# Tuning a nanobody against an Actinomycetota ester cyclase

The surface this nanobody covers, on an ester cyclase from Actinomycetota, is made of helices and neighbouring loops. It mixes exposed hydrophobic side chains with charged ones. All structures and binding effects here are computed, and none is measured.

Target sequence: MSEQNKALVRKYYEEVINGRNLDAVVDYFADERIVEGVRRGCFSYFTAFPDLHVSLDELIAEGTAVFLRSTLTGTHDGEYKGIPPTGRHVAAEAGEVFRVADGKFVGYWCLTNVAGLMRQITEEQVAAAAPATV

Starting nanobody: QVQLVESGGGLVQAGGSLRLSCAASGSISSFKLSGWYRQAPGKQRELVATITSGGTTNYADSVKGRFTISRDNAKNTVYLQMNSLKPEDTAVYYCRHDTIEGGEYSGYWGQGTQVTVSS

In silico complex, binder last:
């Protein structure tokens, strides 16, 4: 059961997130409102970070729950939260809990380090070519 | 409903080229993400390339440098130029368009076109 539940999370990420198949979200989540929210959120990431990749850093399963610690990476090449593309490379960690029943996610919680992501795309770069003046 | 029709597939020798087209039944100017996917027999459908409405592209590592995605809003068409084709590129190729409009996500698949690369 725990290995099956972790395998479901891996398949979801491979097919939907890293595979860009938002049509398939409905095959993984039981709640229609969660499906729509996931599609909207992922679509905004895919357009803002066209090379987005999510690595699965840690999967822990107990009972019906799977905890995932992951890292989102990409290049800021589209508008994100009102910020025009900056060309900057970004990395942000996330934690997620999936509740599994009958081969589907029946519960979902997620916290992404959006503050860290926003800092990376809005932080002023130090001008490396500027000479030091005393 | 938007319908997508792929064309340009066929049989080609290794090292050859094909250009796939994906014609939409209506305007594609509202679609913010377009892409090409492929599925070989017995395998999962995999991403090949995407292009945003702003023209930013992304490619699978296996096709980078050989394939080029483009879109032409005036013709309501997305293209995949495939050069230096290899037998492992043999698959059914599908186009996809996605958008959010009024807060609602919509995505559409084409019917697929067969590409066969002989050695």
């Amino acid at each position: 059961m725990s290995e099956q539940n972790k395998a479901l999370v891996r398949k979801y990420y491979e097919e939907v997130i890293n595979g860009r198949n938002l049509d398939a979200v409905v095959d993984y989540f039981a709640d229609e409102r969660i499906v729509e929210g996931v599609r909207r959120g992922c679509f905004s990431y895919f357009t803002a970070f066209p090379d987005l990749h999510v690595s699965l850093d840690e999967l822990i399963a107990e009972g019906t729950a799977v905890f995932l610690r992951s890292t989102l990476t990409g290049t800021h090449d589209g508008e994100y939260k009102g910020i025009p593309p900056t060309g900057r490379h970004v990395a942000a960690e996330a934690g997620e809990v999936f509740r599994v029943a009958d081969g589907k996610f029946v519960g979902y919680w997620c916290l992404t380090n959006v503050a860290g992501l926003m800092r990376q795309i809005t932080e002023e770069q130090v001008a490396a070519a500027a000479p030091a003046t005393v | 409903q938007v319908q997508l029709v792929e064309s340009g597939g066929g049989l080609v020798q290794a090292g050859g080229s094909l250009r796939l087209s994906c014609a939409a039944s209506g305007s594609i100017s509202s679609f913010k993400l377009s892409g090409w996917y492929r599925q070989a027999p017995g395998k999962q459908r995999e991403l090949v390339a995407t292009i945003t409405s702003g023209g930013t592209t992304n490619y699978a590592d296996s096709v980078k440098g050989r394939f080029t995605i483009s879109r032409d809003n005036a013709k309501n068409t997305v293209y995949l130029q495939m050069n230096s084709l290899k037998p492992e590129d043999t698959a059914v190729y599908y186009c996809r368009h996605d958008t959010i409009e009024g807060g609602e996500y919509s995505g559409y698949w084409g019917q697929g076109t067969q590409v066969t690369v002989s050695s």

Numbering runs sequentially along each chain, without an antibody scheme. At the start, the binder's CDR1 and CDR3 gather around target Phe43, CDR2 lies against target Pro50, and the framework meets target Gly19 and Arg20. Each trial makes one substitution in the parent, meaning the best design so far.

## Trial 1: D98E

According to the structural model, D98E in CDR3 greatly increases binding to the target. Binder Asp98 packs against target Phe43, and so does Glu98. The extra methylene may fit the ring better while giving the carboxylate more freedom, but the unchanged contact doesn't explain so large a gain. This variant becomes the parent.

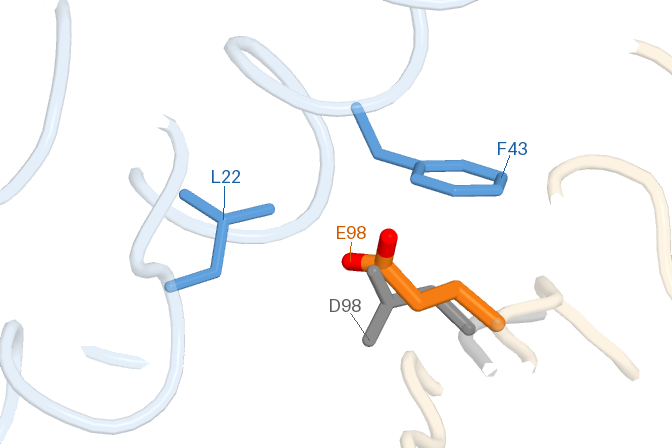
D98E near target Leu22 and Phe43, with the old side chain gray, the new one orange and target residues blue. Throughout, dashed lines are the polar contacts of just the one model drawn; the text follows the consensus of the predictions, so the two can differ.

## Trial 2: L33I

Benchmarked against the parent, the L33I variant ranks higher for predicted binding. In CDR1, Leu33 reaches only target Phe43, whereas Ile33 also meets Phe46 and Thr47. Isoleucine is the same size but branches closer to the backbone, which probably spreads it better over this hydrophobic patch. Ile33 is carried forward.

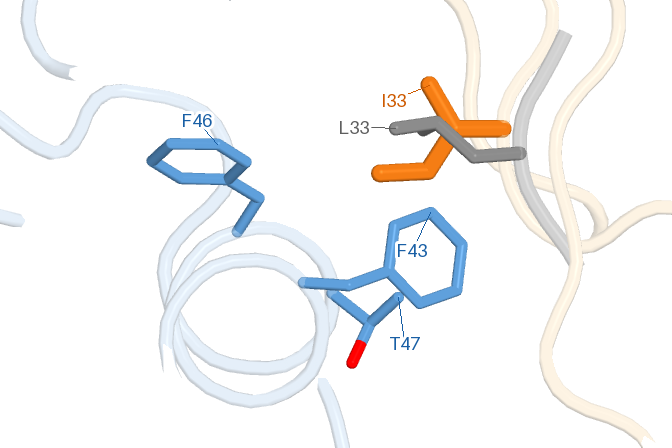
L33I with target Phe43, Phe46 and Thr47.

## Trial 3: T56G

T56G in CDR2 improves predicted affinity for the target. Binder Thr56 rests on target Pro50 and Asp77, while Gly56 only grazes Pro50, and binder Asn58 loses its Pro50 contact too. Since there is less contact, my guess is that a side chain here gets in the way, or that the loop benefits from glycine's flexibility. Gly56 joins the parent.

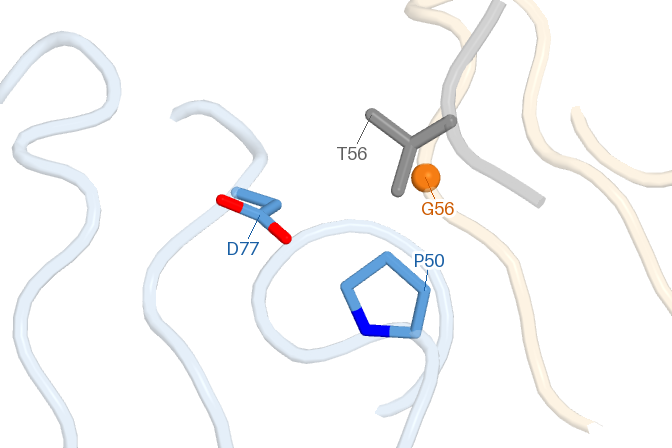
T56G with target Pro50 and Asp77.

## Trial 4: T57L

In the model, T57L leaves binding essentially unaffected. Threonine and leucine at this CDR2 position both just brush target Pro50 and Asp51, so the larger hydrophobic group seems to have little to bury against. Binder Asn58 regains Pro50 without apparent benefit. The parent keeps Thr57.

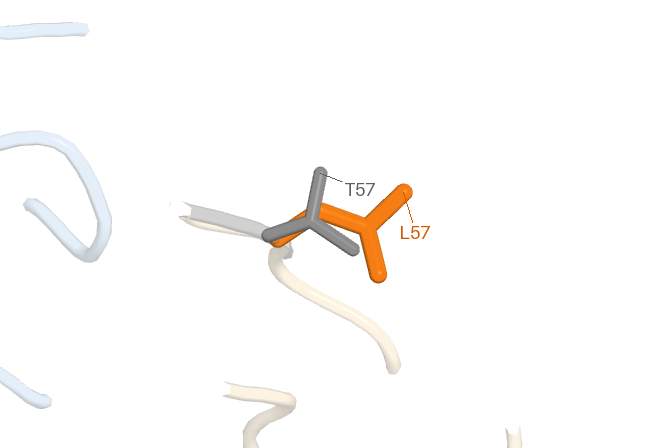
The T57L substitution, with no target residue near enough to draw.

## Trial 5: E98W

Against the parent, the E98W variant ranks far lower for predicted binding. Binder Glu98 lies against target Phe43, but with tryptophan the model finds no reliable docking arrangement. An aromatic partner for phenylalanine sounds attractive, yet the rigid indole is probably too bulky for a spot that accommodates aspartate and favors glutamate. Glu98 stays.

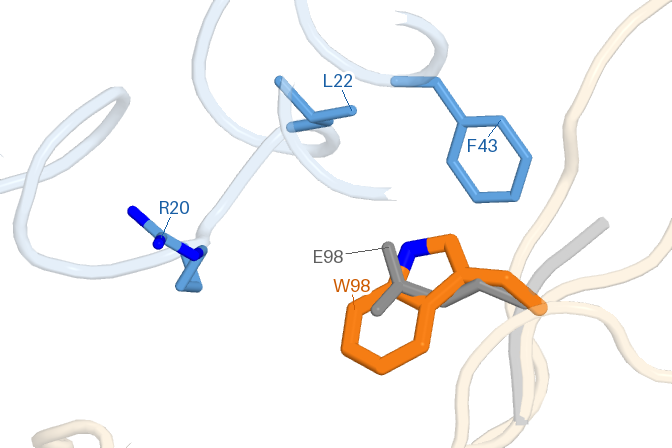
E98W laid onto the parent's pose, with target Arg20, Leu22 and Phe43.

## Trial 6: G103F

G103F in CDR3 weakens predicted affinity. Binder Gly103 hardly reaches target Arg40, whereas Phe103 packs against it. Aromatic rings often pair well with arginine, so the new contact doesn't account for the loss. The loop may need a backbone shape that glycine adopts more easily. The substitution is dropped.

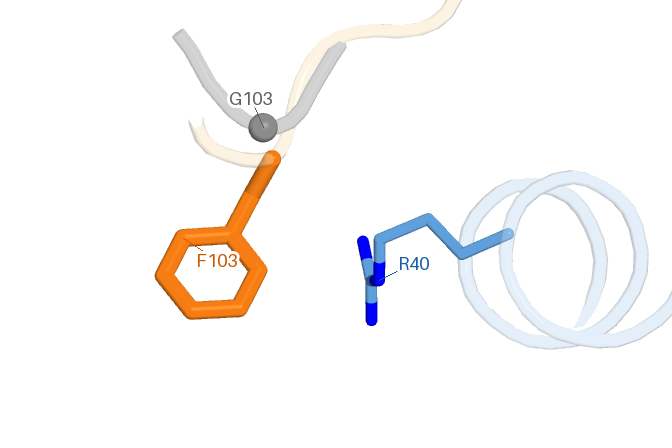
G103F with target Arg40.

## Trial 7: G56M

The structural model has G56M decreasing binding. Binder Gly56 skims target Pro50, while Met56 extends to target Asp77, and binder Asn58 again picks up Pro50. Threonine and methionine both press on Asp77 and both trail glycine, which suggests that crowding this carboxylate is unhelpful. Gly56 is retained.

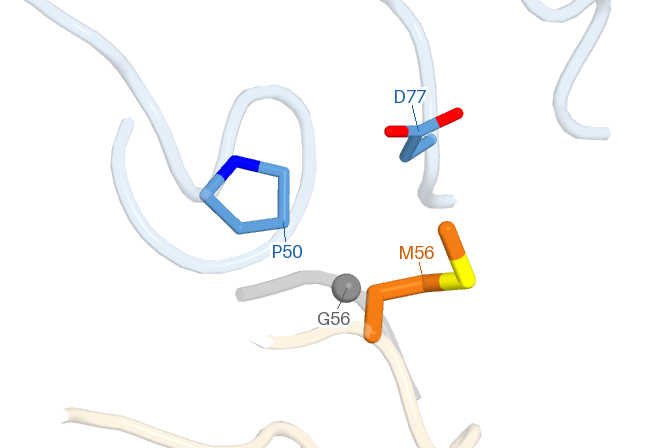
G56M with target Pro50 and Asp77.

## Trial 8: I33L

Compared with the parent, the I33L variant ranks lower for predicted binding. Binder Ile33 currently contacts target Phe43 and Phe46, and restoring leucine gives up Phe46. Added contacts from binder Thr52 to target Thr47, and from binder Asn58 to target Pro50, don't compensate. This agrees with trial 2, now with Gly56 present, and Ile33 remains.

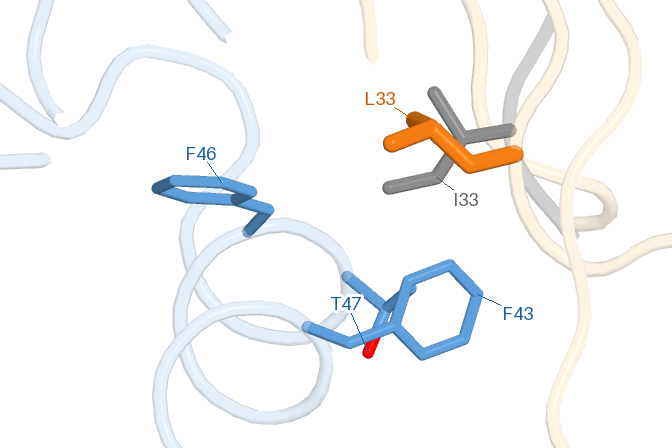
I33L with target Phe43, Phe46 and Thr47.

## Trial 9: I100V

I100V in CDR3 leaves predicted affinity about as it is. Binder Ile100 touches target Arg40 and Phe43, and the shorter Val100 keeps only Phe43. Hydrophobic contact with the ring therefore seems to matter more than reaching the arginine. With nothing gained, the parent keeps Ile100.

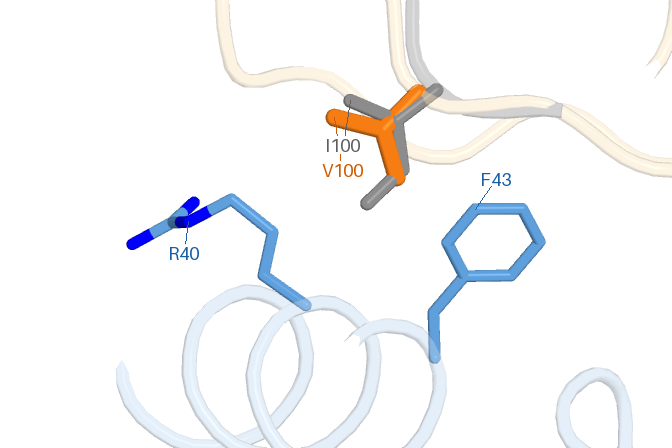
I100V with target Arg40 and Phe43.

## Trial 10: R96S

According to the model, R96S sharply decreases binding. In the parent, Arg96 at the base of CDR3 forms a salt bridge with target Asp23, whereas Ser96 makes no consistent contact with the target. Serine has neither the reach nor the charge, so losing that ion pair is the likely cause. Arg96 stays.

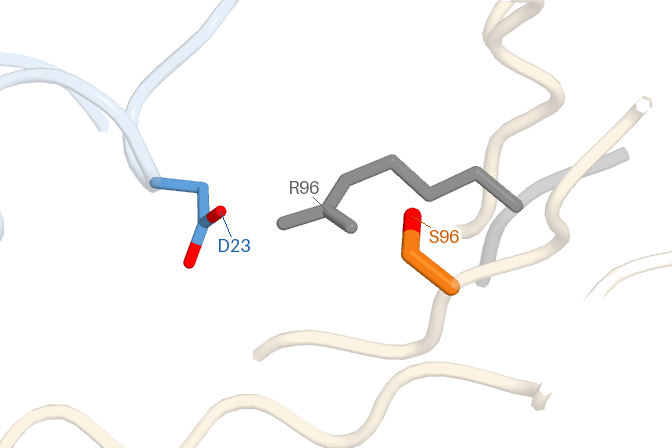
R96S with target Asp23.

## Trial 11: N58D

Set beside the parent, the N58D variant ranks far lower for predicted binding. Asn58 in CDR2 packs against target Asp51, and with aspartate the complex can no longer be placed with confidence. The shape hardly changes, but a neutral amide becomes a carboxylate beside another carboxylate, making repulsion a plausible explanation. Asn58 is kept.

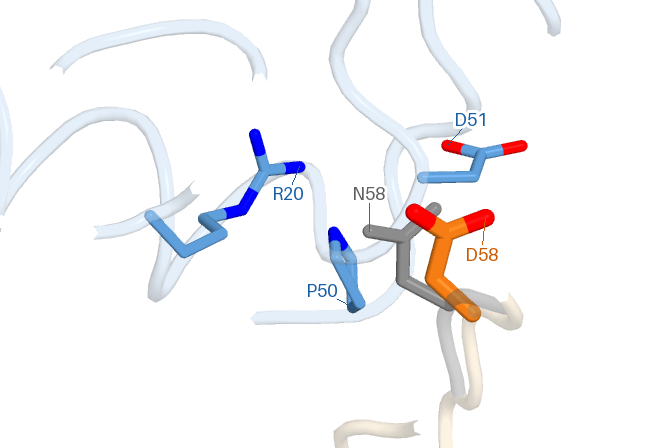
N58D with target Arg20, Pro50 and Asp51.

## Trial 12: I100R

I100R greatly weakens predicted affinity. Binder Ile100 sits against target Arg40 and Phe43, while the arginine variant yields no dependable pose. Isoleucine and valine are both compact and hydrophobic. Arginine would bring a long, positive side chain close to target Arg39 and Arg40, so both size and charge may count against it. The parent is unchanged.

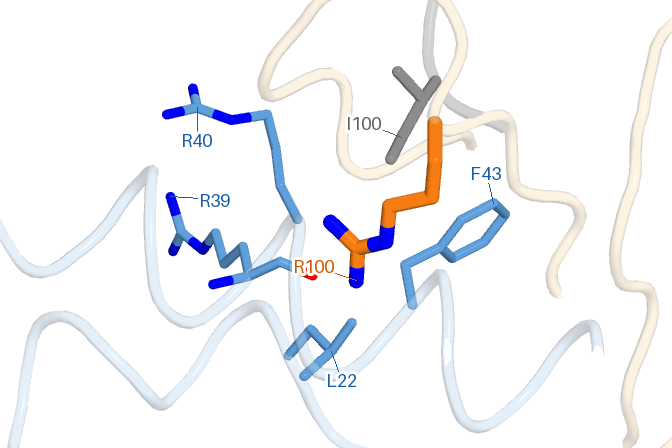
I100R laid onto the parent's pose, with target Leu22, Arg39, Arg40 and Phe43.

## Trial 13: Y105E

In the structural model, Y105E in CDR3 strongly decreases binding. Binder Tyr105 spans target Leu22, Arg39 and Phe43, and with glutamate the docking becomes uncertain. An acid could in principle pair with Arg39, but it probably cannot replace a broad ring covering hydrophobic surface. Tyr105 remains.

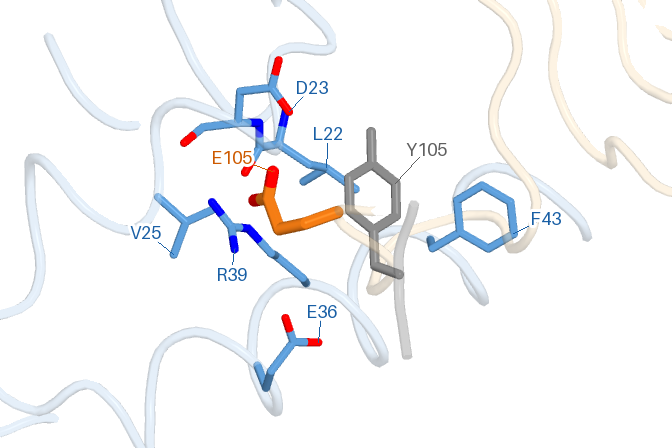
Y105E laid onto the parent's pose, with target residues including Leu22, Arg39 and Phe43.

## Trial 14: E104K

Benchmarked against the parent, the E104K variant ranks about equally for predicted binding. Glu104 in CDR3 makes only glancing contact with target Glu36, while Lys104 packs against it without a salt bridge. The charge reversal looks favorable on paper, but water may screen both charges at the edge of the interface. Glu104 stays.

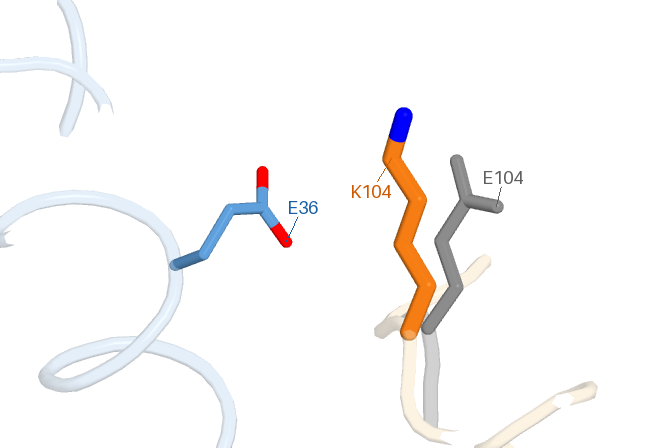
E104K with target Glu36.

## Trial 15: R96Y

R96Y severely weakens predicted affinity. Binder Arg96 pairs with target Asp23, and the tyrosine variant has no trustworthy bound arrangement. Small serine and large tyrosine both fare poorly, which points to a need for positive charge that bulk or a hydroxyl cannot meet. Arg96 is retained.

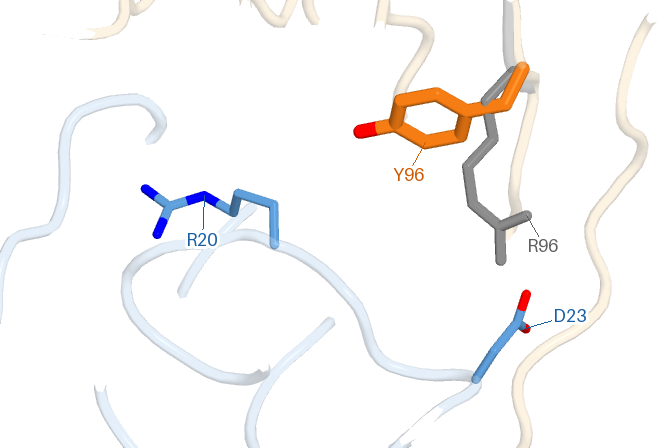
R96Y laid onto the parent's pose, with target Arg20 and Asp23.

## The resulting design

The best design overall carries D98E, L33I and T56G. It ranks far above the starting nanobody for predicted binding, and its interface is modelled with confidence.

Final sequence: QVQLVESGGGLVQAGGSLRLSCAASGSISSFKISGWYRQAPGKQRELVATITSGGGTNYADSVKGRFTISRDNAKNTVYLQMNSLKPEDTAVYYCRHETIEGGEYSGYWGQGTQVTVSS

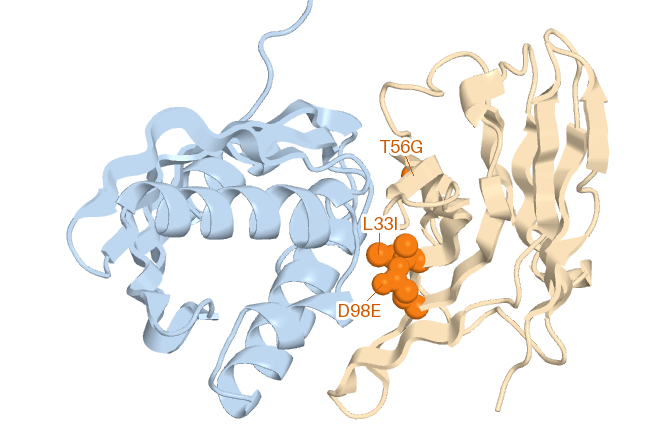
The whole final complex, with the target pale blue, the binder pale orange and side chains that differ from the start as orange spheres.

## What this target wants from a binder

The predictions favor close, well-sized packing around target Phe43, supplied by binder Lys32, Ile33, Glu98, Ile100 and Tyr105. Position 33 does better with isoleucine, which also reaches target Phe46, than with leucine. Position 98 prefers glutamate, position 100 accepts isoleucine or valine, and position 105 appears to need its ring.

On the polar side, they favor binder Arg96 opposite target Asp23, and neutral Asn58 beside target Asp51. The framework contributes too, though no trial tests it: Tyr37 hydrogen bonds to the backbone of target Arg20, Leu47 rests on target Gly19 and Arg20, and Trp109 hydrogen bonds to target Asp23.

Glycine is favored at binder positions 56 and 103, even though larger residues make more contact, while the substitutions tried at 57 and 104 matter little. The predictions argue against excess bulk at 98, like charges facing each other at 58 or 100, an acid at 105, and giving up the positive charge at 96.